Researcher: The target is a DUF2642 domain-containing protein from Paenibacillus, possibly just one domain of it: MNQPYAVQPQPIFEVQPFVVQALQSLLGQTLVLETPRGSVSGALKDVKPDHVVVHGTDGNLYFVAVCHIIWIMPVK

The starting binder is an antibody Fv: VH: EVQLVQSGAEVKKPGASVKVSCKASGYTFTDYMMHWVRQAPGQGLEWIGYIVPEYDFTTYARKFQGRVTMTADTSTSTVYMELSSLRSEDTAVYYCARSDLFPPRGFEYWGQGTLVTVSS VL: DVQVTQSPSSLSASVGDRVTITCRSSQSIDADNGDITLSWYLHKPGKAPQLLIYEISNRASGVPDRFSGSGSGTDFTLTISSLQPEDFATYYCQQESGSSSTFGQGTKVEIK

A model of the two together, with the target as the first chain:
């Protein structure tokens, strides 16, 4: 069961500076992100405060909310 | 204010191509993505695909893959959709529509529509 | 690809009636699942579609509060609490994901 992503009465996204900082250091590199919906593998294209953009190995563009990232695995 | 202004109506013969433009204004062009949607006479809305100018990325509905190409010109804030190998079934009003990159919040802004008529 | 199916295909109602339109998705859609979402549109002949509801239940800017969206899982509903003369239109549900979008076949609402 996915953890609730609250839109209205729940807290706004809390910035997770260590996670965001780690992702920023990986810009342009290939990584795997684990989410409650499964893994996303691909090149890290952009890092925003609330989400990241990954060009997946499957050819799709993924917008992954930072609060849905369980763990990050750099490929190398 | 956000405006999406499309090119004018086109009449084409089967087998030809058509290129419809959508000029955006009133917002930062590269912060958003652009969809194309059509409606054939007596039919519902049909999604064709989108382009994300910031990342030079496109995706197309399976039905249109191989026949549609979307491009963007950031210097003129204009998106183009080209549909090739036209058939009479492609007669429709074609709309461009803007959406947020993330999170998805539906298509709030639409162009006025461009009628493309394909007849022999 | 996620498919959505609307019912009914058309209906007739009087001004002041409560109208409900349903949309069924081939995949589960959850407000907490950012991969897939559902929206509702109003479309009148000669005009561009108008967004009514996004993310299942949020009204778009300028949309009257007689319009509401609800649902979870695979079943979703647009409700017009008191039908007005200007609400004569065709209504569409739409799912969207990062890789695709699909509209329902539409529901034509005719005012008696």
């Amino acid at each position: 069961m996915n953890q609730p992503y609250a839109v209205q009465p729940q807290p706004i996204f809390e910035v997770q500076p260590f996670v965001v900082q780690a992702l920023q250091s990986l810009l342009g590199q290939t990584l795997v992100l684990e989410t409650p919906r499964g893994s996303v593998s691909g090149a890290l294209k952009d890092v925003k405060p609330d989400h990241v953009v990954v060009h997946g190995t499957d050819g799709n563009l993924y917008f992954v909310a930072v609060c849905h990232i369980i763990w990050i695995m750099p490929v190398k | 204010e956000v405006q999406l202004v499309q090119s004018g109506a086109e009449v084409k013969k089967p087998g030809a191509s058509v290129k419809v433009s959508c000029k955006a204004s009133g917002y930062t062009f590269t912060d958003y993505m652009m969809h194309w949607v059509r409606q054939a006479p007596g039919q519902g809305l049909e999604w064709i695909g989108y382009i994300v100018p910031e990342y030079d990325f496109t995706t197309y509905a399976r039905k249109f893959q191989g026949r549609v190409t979307m491009t963007a010109d950031t210097s003129t804030s204009t998106v183009y959709m080209e549909l090739s190998s036209l058939r009479s079934e492609d007669t429709a009003v074609y709309y461009c529509a803007r959406s947020d990159l993330f999170p998805p919040r539906g298509f709030e802004y639409w162009g006025q529509g461009t009628l493309v008529t394909v007849s022999s | 690809d996620v498919q959505v199916t609307q019912s009914p295909s058309s209906l007739s109602a009087s001004v002041g009636d409560r109208v409900t339109i349903t949309c069924r998705s081939s995949q589960s859609i959850d407000a907490d699942n950012g991969d897939i979402t559902l929206s509702w549109y109003l479309h009148k002949p000669g005009k561009a579609p108008q967004l009514l509801i996004y993310e299942i239940s949020n009204r778009a800017s300028g949309v009257p509060d007689r319009f509401s969206g609800s649902g979870s899982g695979t079943d979703f509903t647009l409700t017009i609490s008191s039908l007005q003369p200007e609400d004569f239109a065709t209504y569409y549900c739409q799912q969207e994901s990062g890789s695709s979008s699909t509209f329902g076949q539409g529901t034509k609402v005719e005012i008696k």

What is the site like?

Modeller: It is mostly strands, where the target's hydrophobic Val53, Leu61, Phe63 and Ala65 sit among Asp46, Lys48, His51 and Asn60. Pro36 and Arg37 lie in a loop, and His68 in a helix. Binder residues are marked HC or LC, for heavy or light chain, and numbered sequentially along each chain. Every structure and effect on binding here is computed, not measured.

Researcher: Taking the start as our reference, does LC Ser99Thr tend to improve or spoil binding?

Modeller: It seems to do neither in the predictions, so the reference stays. With either residue at this CDR-L3 position, the antibody has no reliable placement on the target, leaving no contacts to interpret.

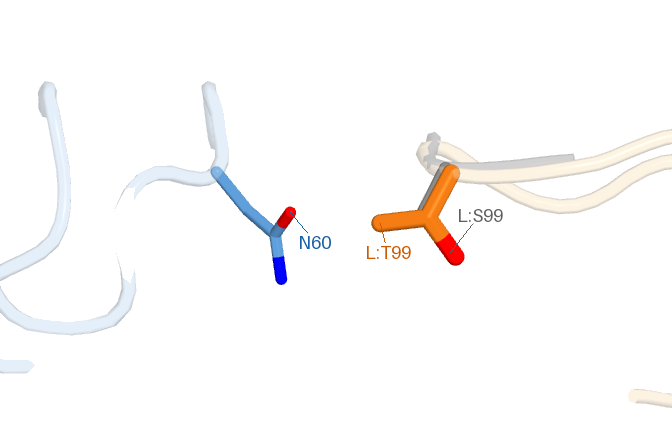
LC Ser99Thr is shown with target Asn60, with the old side chain gray, the new one orange and the target blue. Each close-up shows one of several predicted models, with close polar atoms joined by dashes; the text goes by what most predictions agree on, which may be fewer bonds.

Researcher: Is binding better after LC Gly98Tyr, or not?

Modeller: Predicted to be better, yes, and this mutant becomes the reference. The glycine version has no settled pose, whereas tyrosine in CDR-L3 rests against target Phe63. Adding a ring where there is no side chain plausibly provides an anchor.

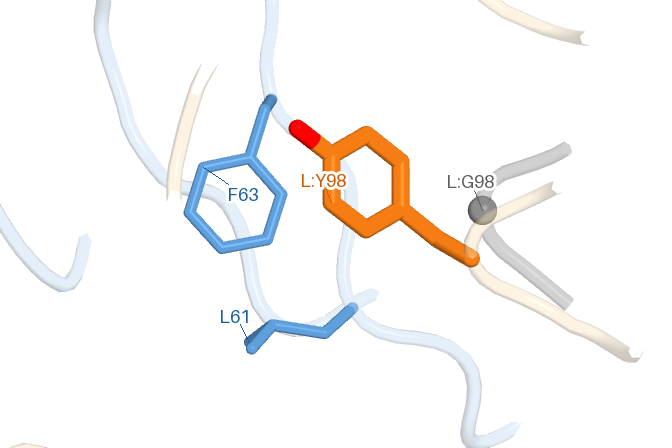
LC Gly98Tyr is shown with target Leu61 and Phe63.

Researcher: Would a mutant with HC Val52His, HC Phe102Asn and LC Tyr98Ile bind better or worse?

Modeller: Far worse than the reference, as modelled. In the reference, HC Val52 grazes target Leu61, HC Phe102 lies against target His51, Phe63 and Ala65, and LC Tyr98 also meets Phe63. The mutant cannot be placed reliably. Losing the rings around target Phe63 may be why, but the replacements' effects can't be separated.

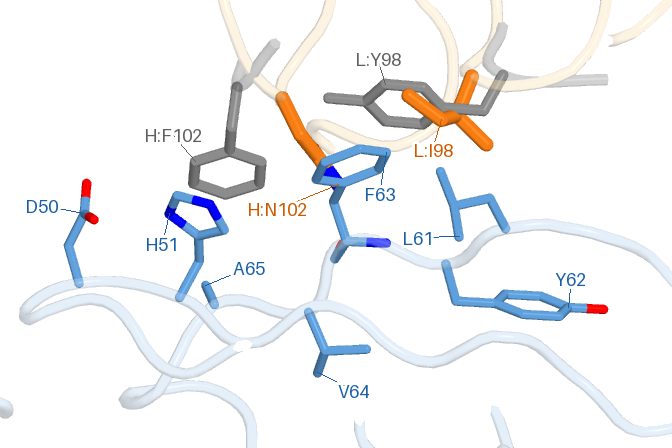
HC Phe102Asn and LC Tyr98Ile are overlaid on the earlier design's pose, with target Asp50, His51 and Leu61 through Ala65.

Researcher: Assess whether LC Asn33Asp damages binding.

Modeller: It doesn't; predicted binding is stable, and the reference keeps asparagine. Either residue in CDR-L1 leans on target Arg37, and aspartate adds a salt bridge. The cost of pulling water away from the charges may cancel that gain.

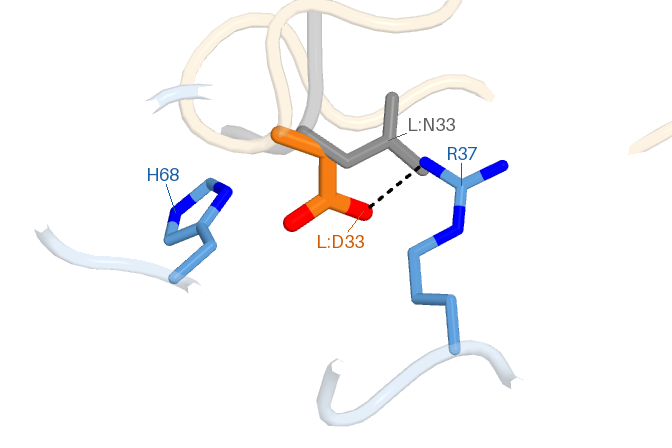
LC Asn33Asp is shown with target Arg37 and His68.

Researcher: Is it true that HC Phe57His would leave binding unaffected?

Modeller: No, binding is expected to rise, making this the new reference. Both rings at this CDR-H2 position contact target Asn60 and Leu61, but with histidine, HC Val52 also settles against Leu61. A smaller, more polar ring may let the loop sit closer.

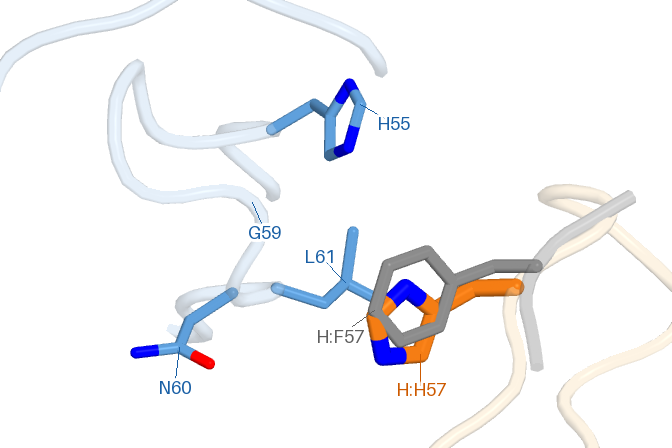
HC Phe57His is shown with target His55, Gly59, Asn60 and Leu61.

Researcher: Suppose HC His57Phe, HC Phe102Met and LC Tyr98Arg come in together. What happens to binding?

Modeller: Predicted binding decreases sharply. No dependable pose remains. This undoes the helpful histidine and removes the HC Phe102 and LC Tyr98 rings from target Phe63, so several losses probably combine.

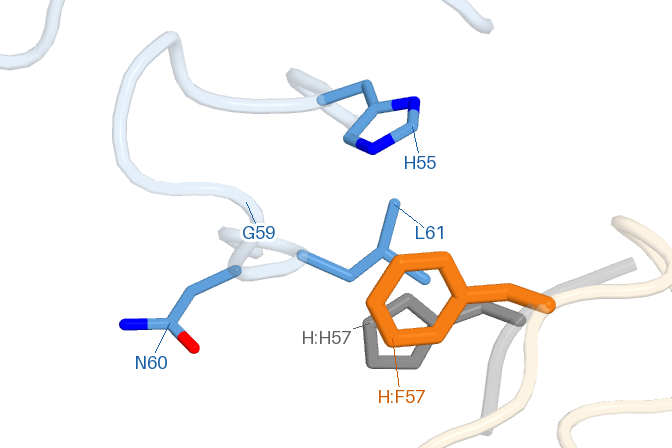
HC His57Phe is shown with target His55, Gly59, Asn60 and Leu61.

Researcher: Does HC Phe102Leu alone tend to improve or spoil binding?

Modeller: It tends to spoil it in the predictions, so the reference stands. At this CDR-H3 position, leucine still meets target His51 and Phe63 but loses Ala65, perhaps because it has less reach than phenylalanine in this version of the loop.

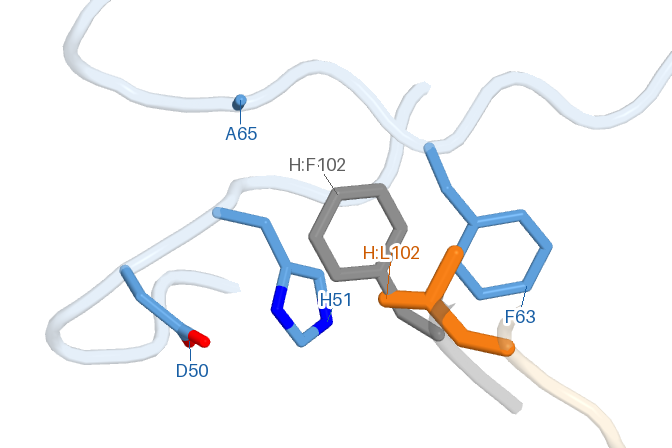
HC Phe102Leu is shown with target Asp50, His51, Phe63 and Ala65.

Researcher: Is binding better after HC Glu54His with HC Tyr55Ile?

Modeller: No, it's predicted to be much worse. In the reference's CDR-H2, HC Tyr55 hydrogen-bonds to target Asp46 and nestles against it, Val53, Leu61 and Phe63. HC Glu54 sits near the like-charged Asp46, so replacing it could ease repulsion, yet the mutant has no reliable pose. Losing the tyrosine may outweigh any relief.

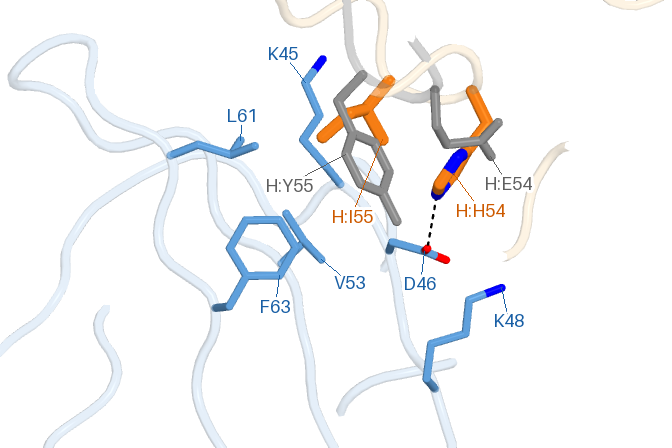
HC Tyr55Ile and HC Glu54His are shown with target Lys45, Asp46, Lys48, Val53, Leu61 and Phe63.

Researcher: Would the HC Tyr55Glu mutant bind better or worse?

Modeller: Far worse than the reference, by prediction. The pose again becomes uncertain, and this time the tyrosine's replacement is the only change. Glutamate would bring negative charge to target Asp46 and a hydrophobic patch. Neither it nor isoleucine offers a ring with a hydroxyl, which seems to be what suits this spot.

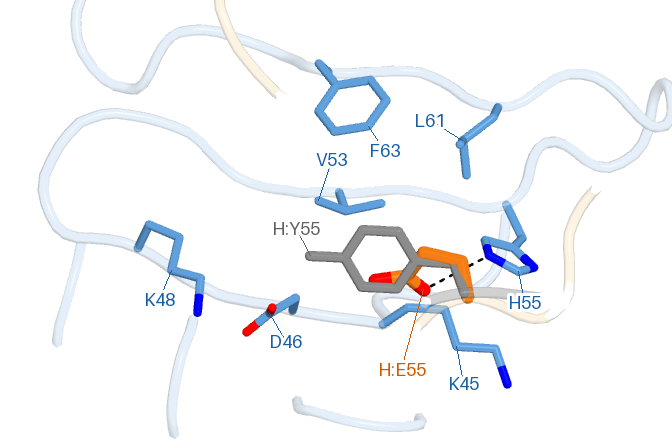
HC Tyr55Glu is shown with target Lys45, Asp46, Lys48, Val53, His55, Leu61 and Phe63.

Researcher: Assess whether LC Asn33Trp with LC Ser99Thr damages binding.

Modeller: It doesn't; computed binding improves, and both join the reference. Asparagine meets only target Arg37, while tryptophan's broad ring also covers Pro36 and His68. Threonine brushes target Asn60, where serine has no lasting contact. Tryptophan looks the likelier contributor, though threonine's neutral result alone comes from a design with no settled pose.

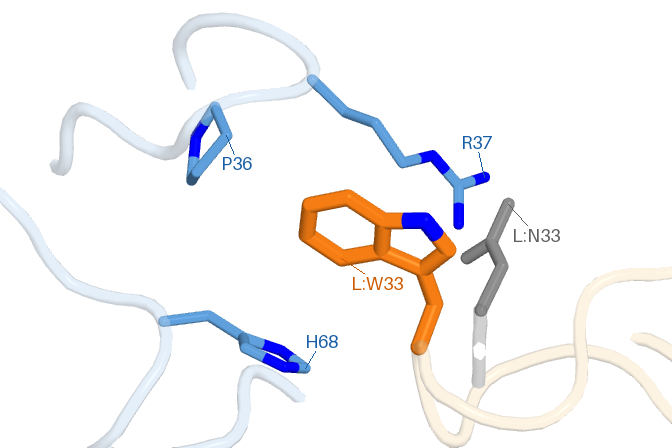
LC Asn33Trp is shown with target Pro36, Arg37 and His68.

Researcher: Is it true that HC Leu101Trp, HC Phe102Leu and HC Pro104Leu together would leave binding unaffected?

Modeller: No, modelled binding rises, and all three enter the reference. HC Trp101 keeps leucine's contact with target Phe63 and adds a hydrogen bond to His51. HC Leu102 retains phenylalanine's partners and also reaches target Val64. HC position 104 has no consistent contact either way. Elsewhere, HC Thr59 hydrogen-bonds to target Asn60, and LC Tyr98 gains target Tyr62 and a hydrogen bond to the Phe63 backbone. Since HC Phe102Leu alone does worse, its neighbours may reshape CDR-H3 to accommodate it.

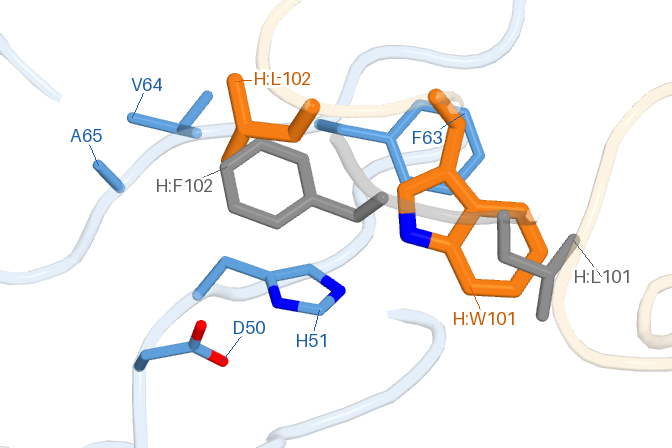
HC Phe102Leu and HC Leu101Trp are shown with target Asp50, His51, Phe63, Val64 and Ala65.

Researcher: What happens to binding with HC Trp101Val, LC Trp33Asn and LC Tyr98Gln?

Modeller: It is expected to decrease. Valine loses the hydrogen bond to target His51, asparagine gives up Pro36 and His68, and glutamine loses Tyr62 while keeping the Phe63 backbone bond. The HC Thr59 hydrogen bond also goes. New contacts, including a salt bridge from HC Glu54 to target Lys48, apparently can't make up for these losses.

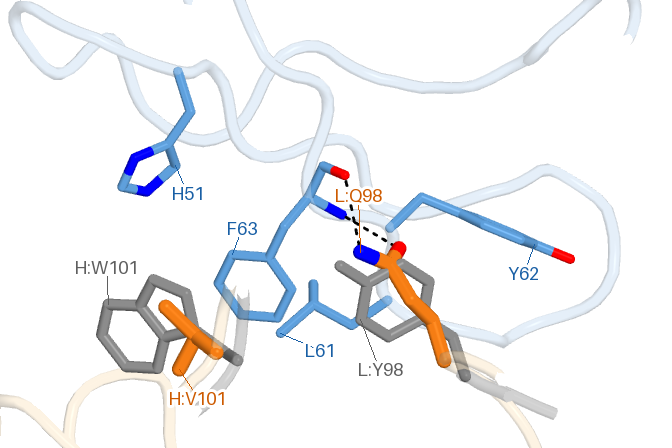
LC Tyr98Gln and HC Trp101Val are shown with target His51, Leu61, Tyr62 and Phe63.

Researcher: Does HC Val52Phe tend to improve or spoil binding?

Modeller: It is predicted to spoil it badly. Phenylalanine keeps valine's contact with target Leu61 and reaches Phe63, as do HC Met33 and HC Pro103. But HC Tyr55 comes off Phe63, and HC Thr59 and HC Trp101 lose their hydrogen bonds. The extra bulk in CDR-H2 probably displaces better interactions.

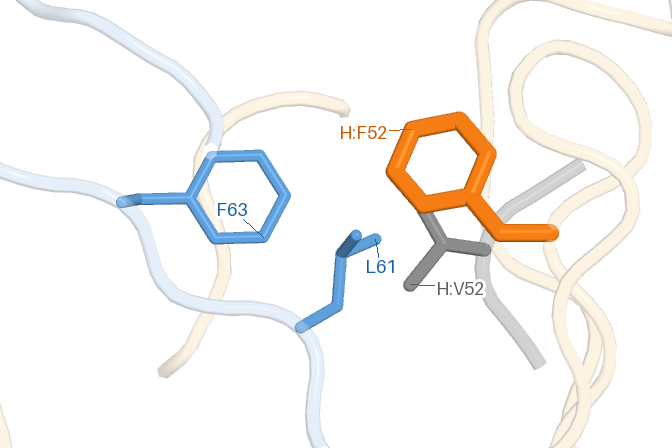
HC Val52Phe is shown with target Leu61 and Phe63.

Researcher: Is binding better after HC Trp101Glu, LC Ala31Ser and LC Tyr98Arg?

Modeller: No, it's computed to be far worse. Glutamate keeps the hydrogen bond to target His51 and, like HC Glu54, forms a salt bridge with Lys48. Arginine keeps the bond to the target's Phe63 backbone but loses Tyr62. LC position 31 makes no lasting contact with either residue. HC Tyr55 leaves target Phe63, and HC Thr59 loses its bond to Asn60. Flexible charged side chains seem poor substitutes for these rings, though no single replacement can take the blame.

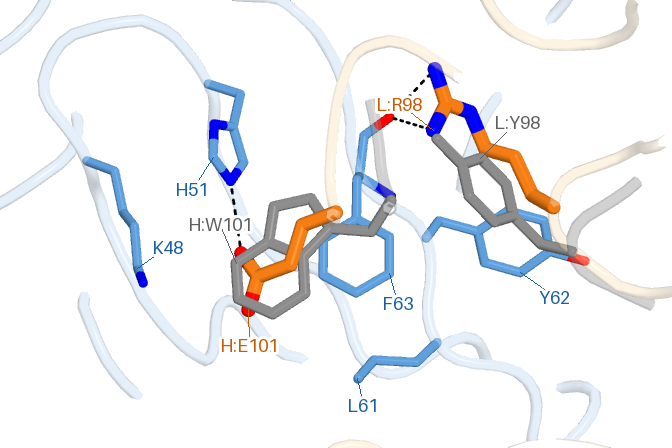
LC Tyr98Arg and HC Trp101Glu are shown with target Lys48, His51, Leu61, Tyr62 and Phe63.

Researcher: Would HC Trp101Phe with LC Trp33Asn bind better or worse?

Modeller: Much worse than the reference, as predicted. Phenylalanine still touches target Phe63 but lacks a donor for His51, and asparagine retains only target Arg37. LC Tyr98 loses its backbone hydrogen bond. HC Glu54 pairs with target Lys48 and LC Asp35 presses against Arg37, apparently without compensating. The contacts don't explain why this falls further than the mutant containing HC Trp101Val.

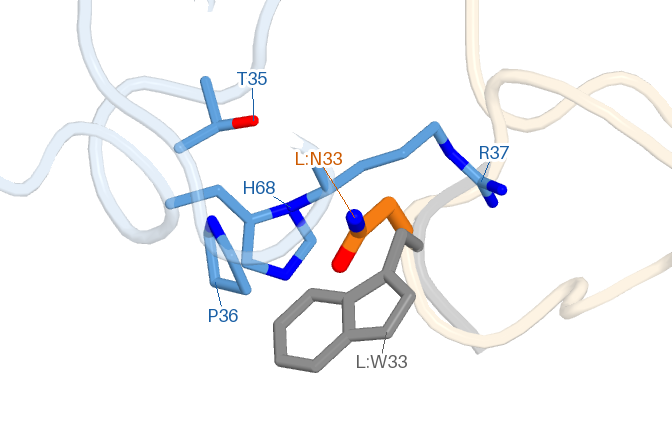
LC Trp33Asn is shown with target Thr35, Pro36, Arg37 and His68.

Researcher: Which design is best overall?

Modeller: The one carrying HC Phe57His, Leu101Trp, Phe102Leu and Pro104Leu, with LC Asn33Trp, Gly98Tyr and Ser99Thr. It has a confidently modelled interface and is predicted to bind far better than the start: VH: EVQLVQSGAEVKKPGASVKVSCKASGYTFTDYMMHWVRQAPGQGLEWIGYIVPEYDHTTYARKFQGRVTMTADTSTSTVYMELSSLRSEDTAVYYCARSDWLPLRGFEYWGQGTLVTVSS VL: DVQVTQSPSSLSASVGDRVTITCRSSQSIDADWGDITLSWYLHKPGKAPQLLIYEISNRASGVPDRFSGSGSGTDFTLTISSLQPEDFATYYCQQESYTSSTFGQGTKVEIK

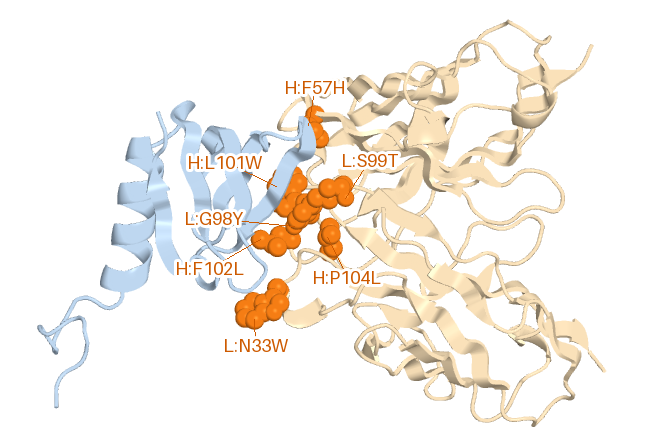
The final complex has the target in pale blue and the binder in pale orange, with side chains that differ from the start as orange spheres.

Researcher: What does this target want from a binder?

Modeller: The predictions favor surrounding target Phe63 with aromatics that also hydrogen-bond: HC Tyr55 to target Asp46, HC Trp101 to target His51, and LC Tyr98 to the Phe63 backbone. HC position 102 completes the cluster with a hydrophobic side chain whose best size seems to depend on its neighbours.

Around target Asn60 and Leu61, they favor compact HC Val52 and polar HC His57, supported by HC Thr59 and LC Thr99. At target Pro36, Arg37 and His68, they favor a broad ring, LC Trp33, with LC Asp35 forming a salt bridge to the arginine.

They argue against bulk at HC position 52, negative charge at HC position 55, and trading the central rings for charged side chains, even when new salt bridges appear.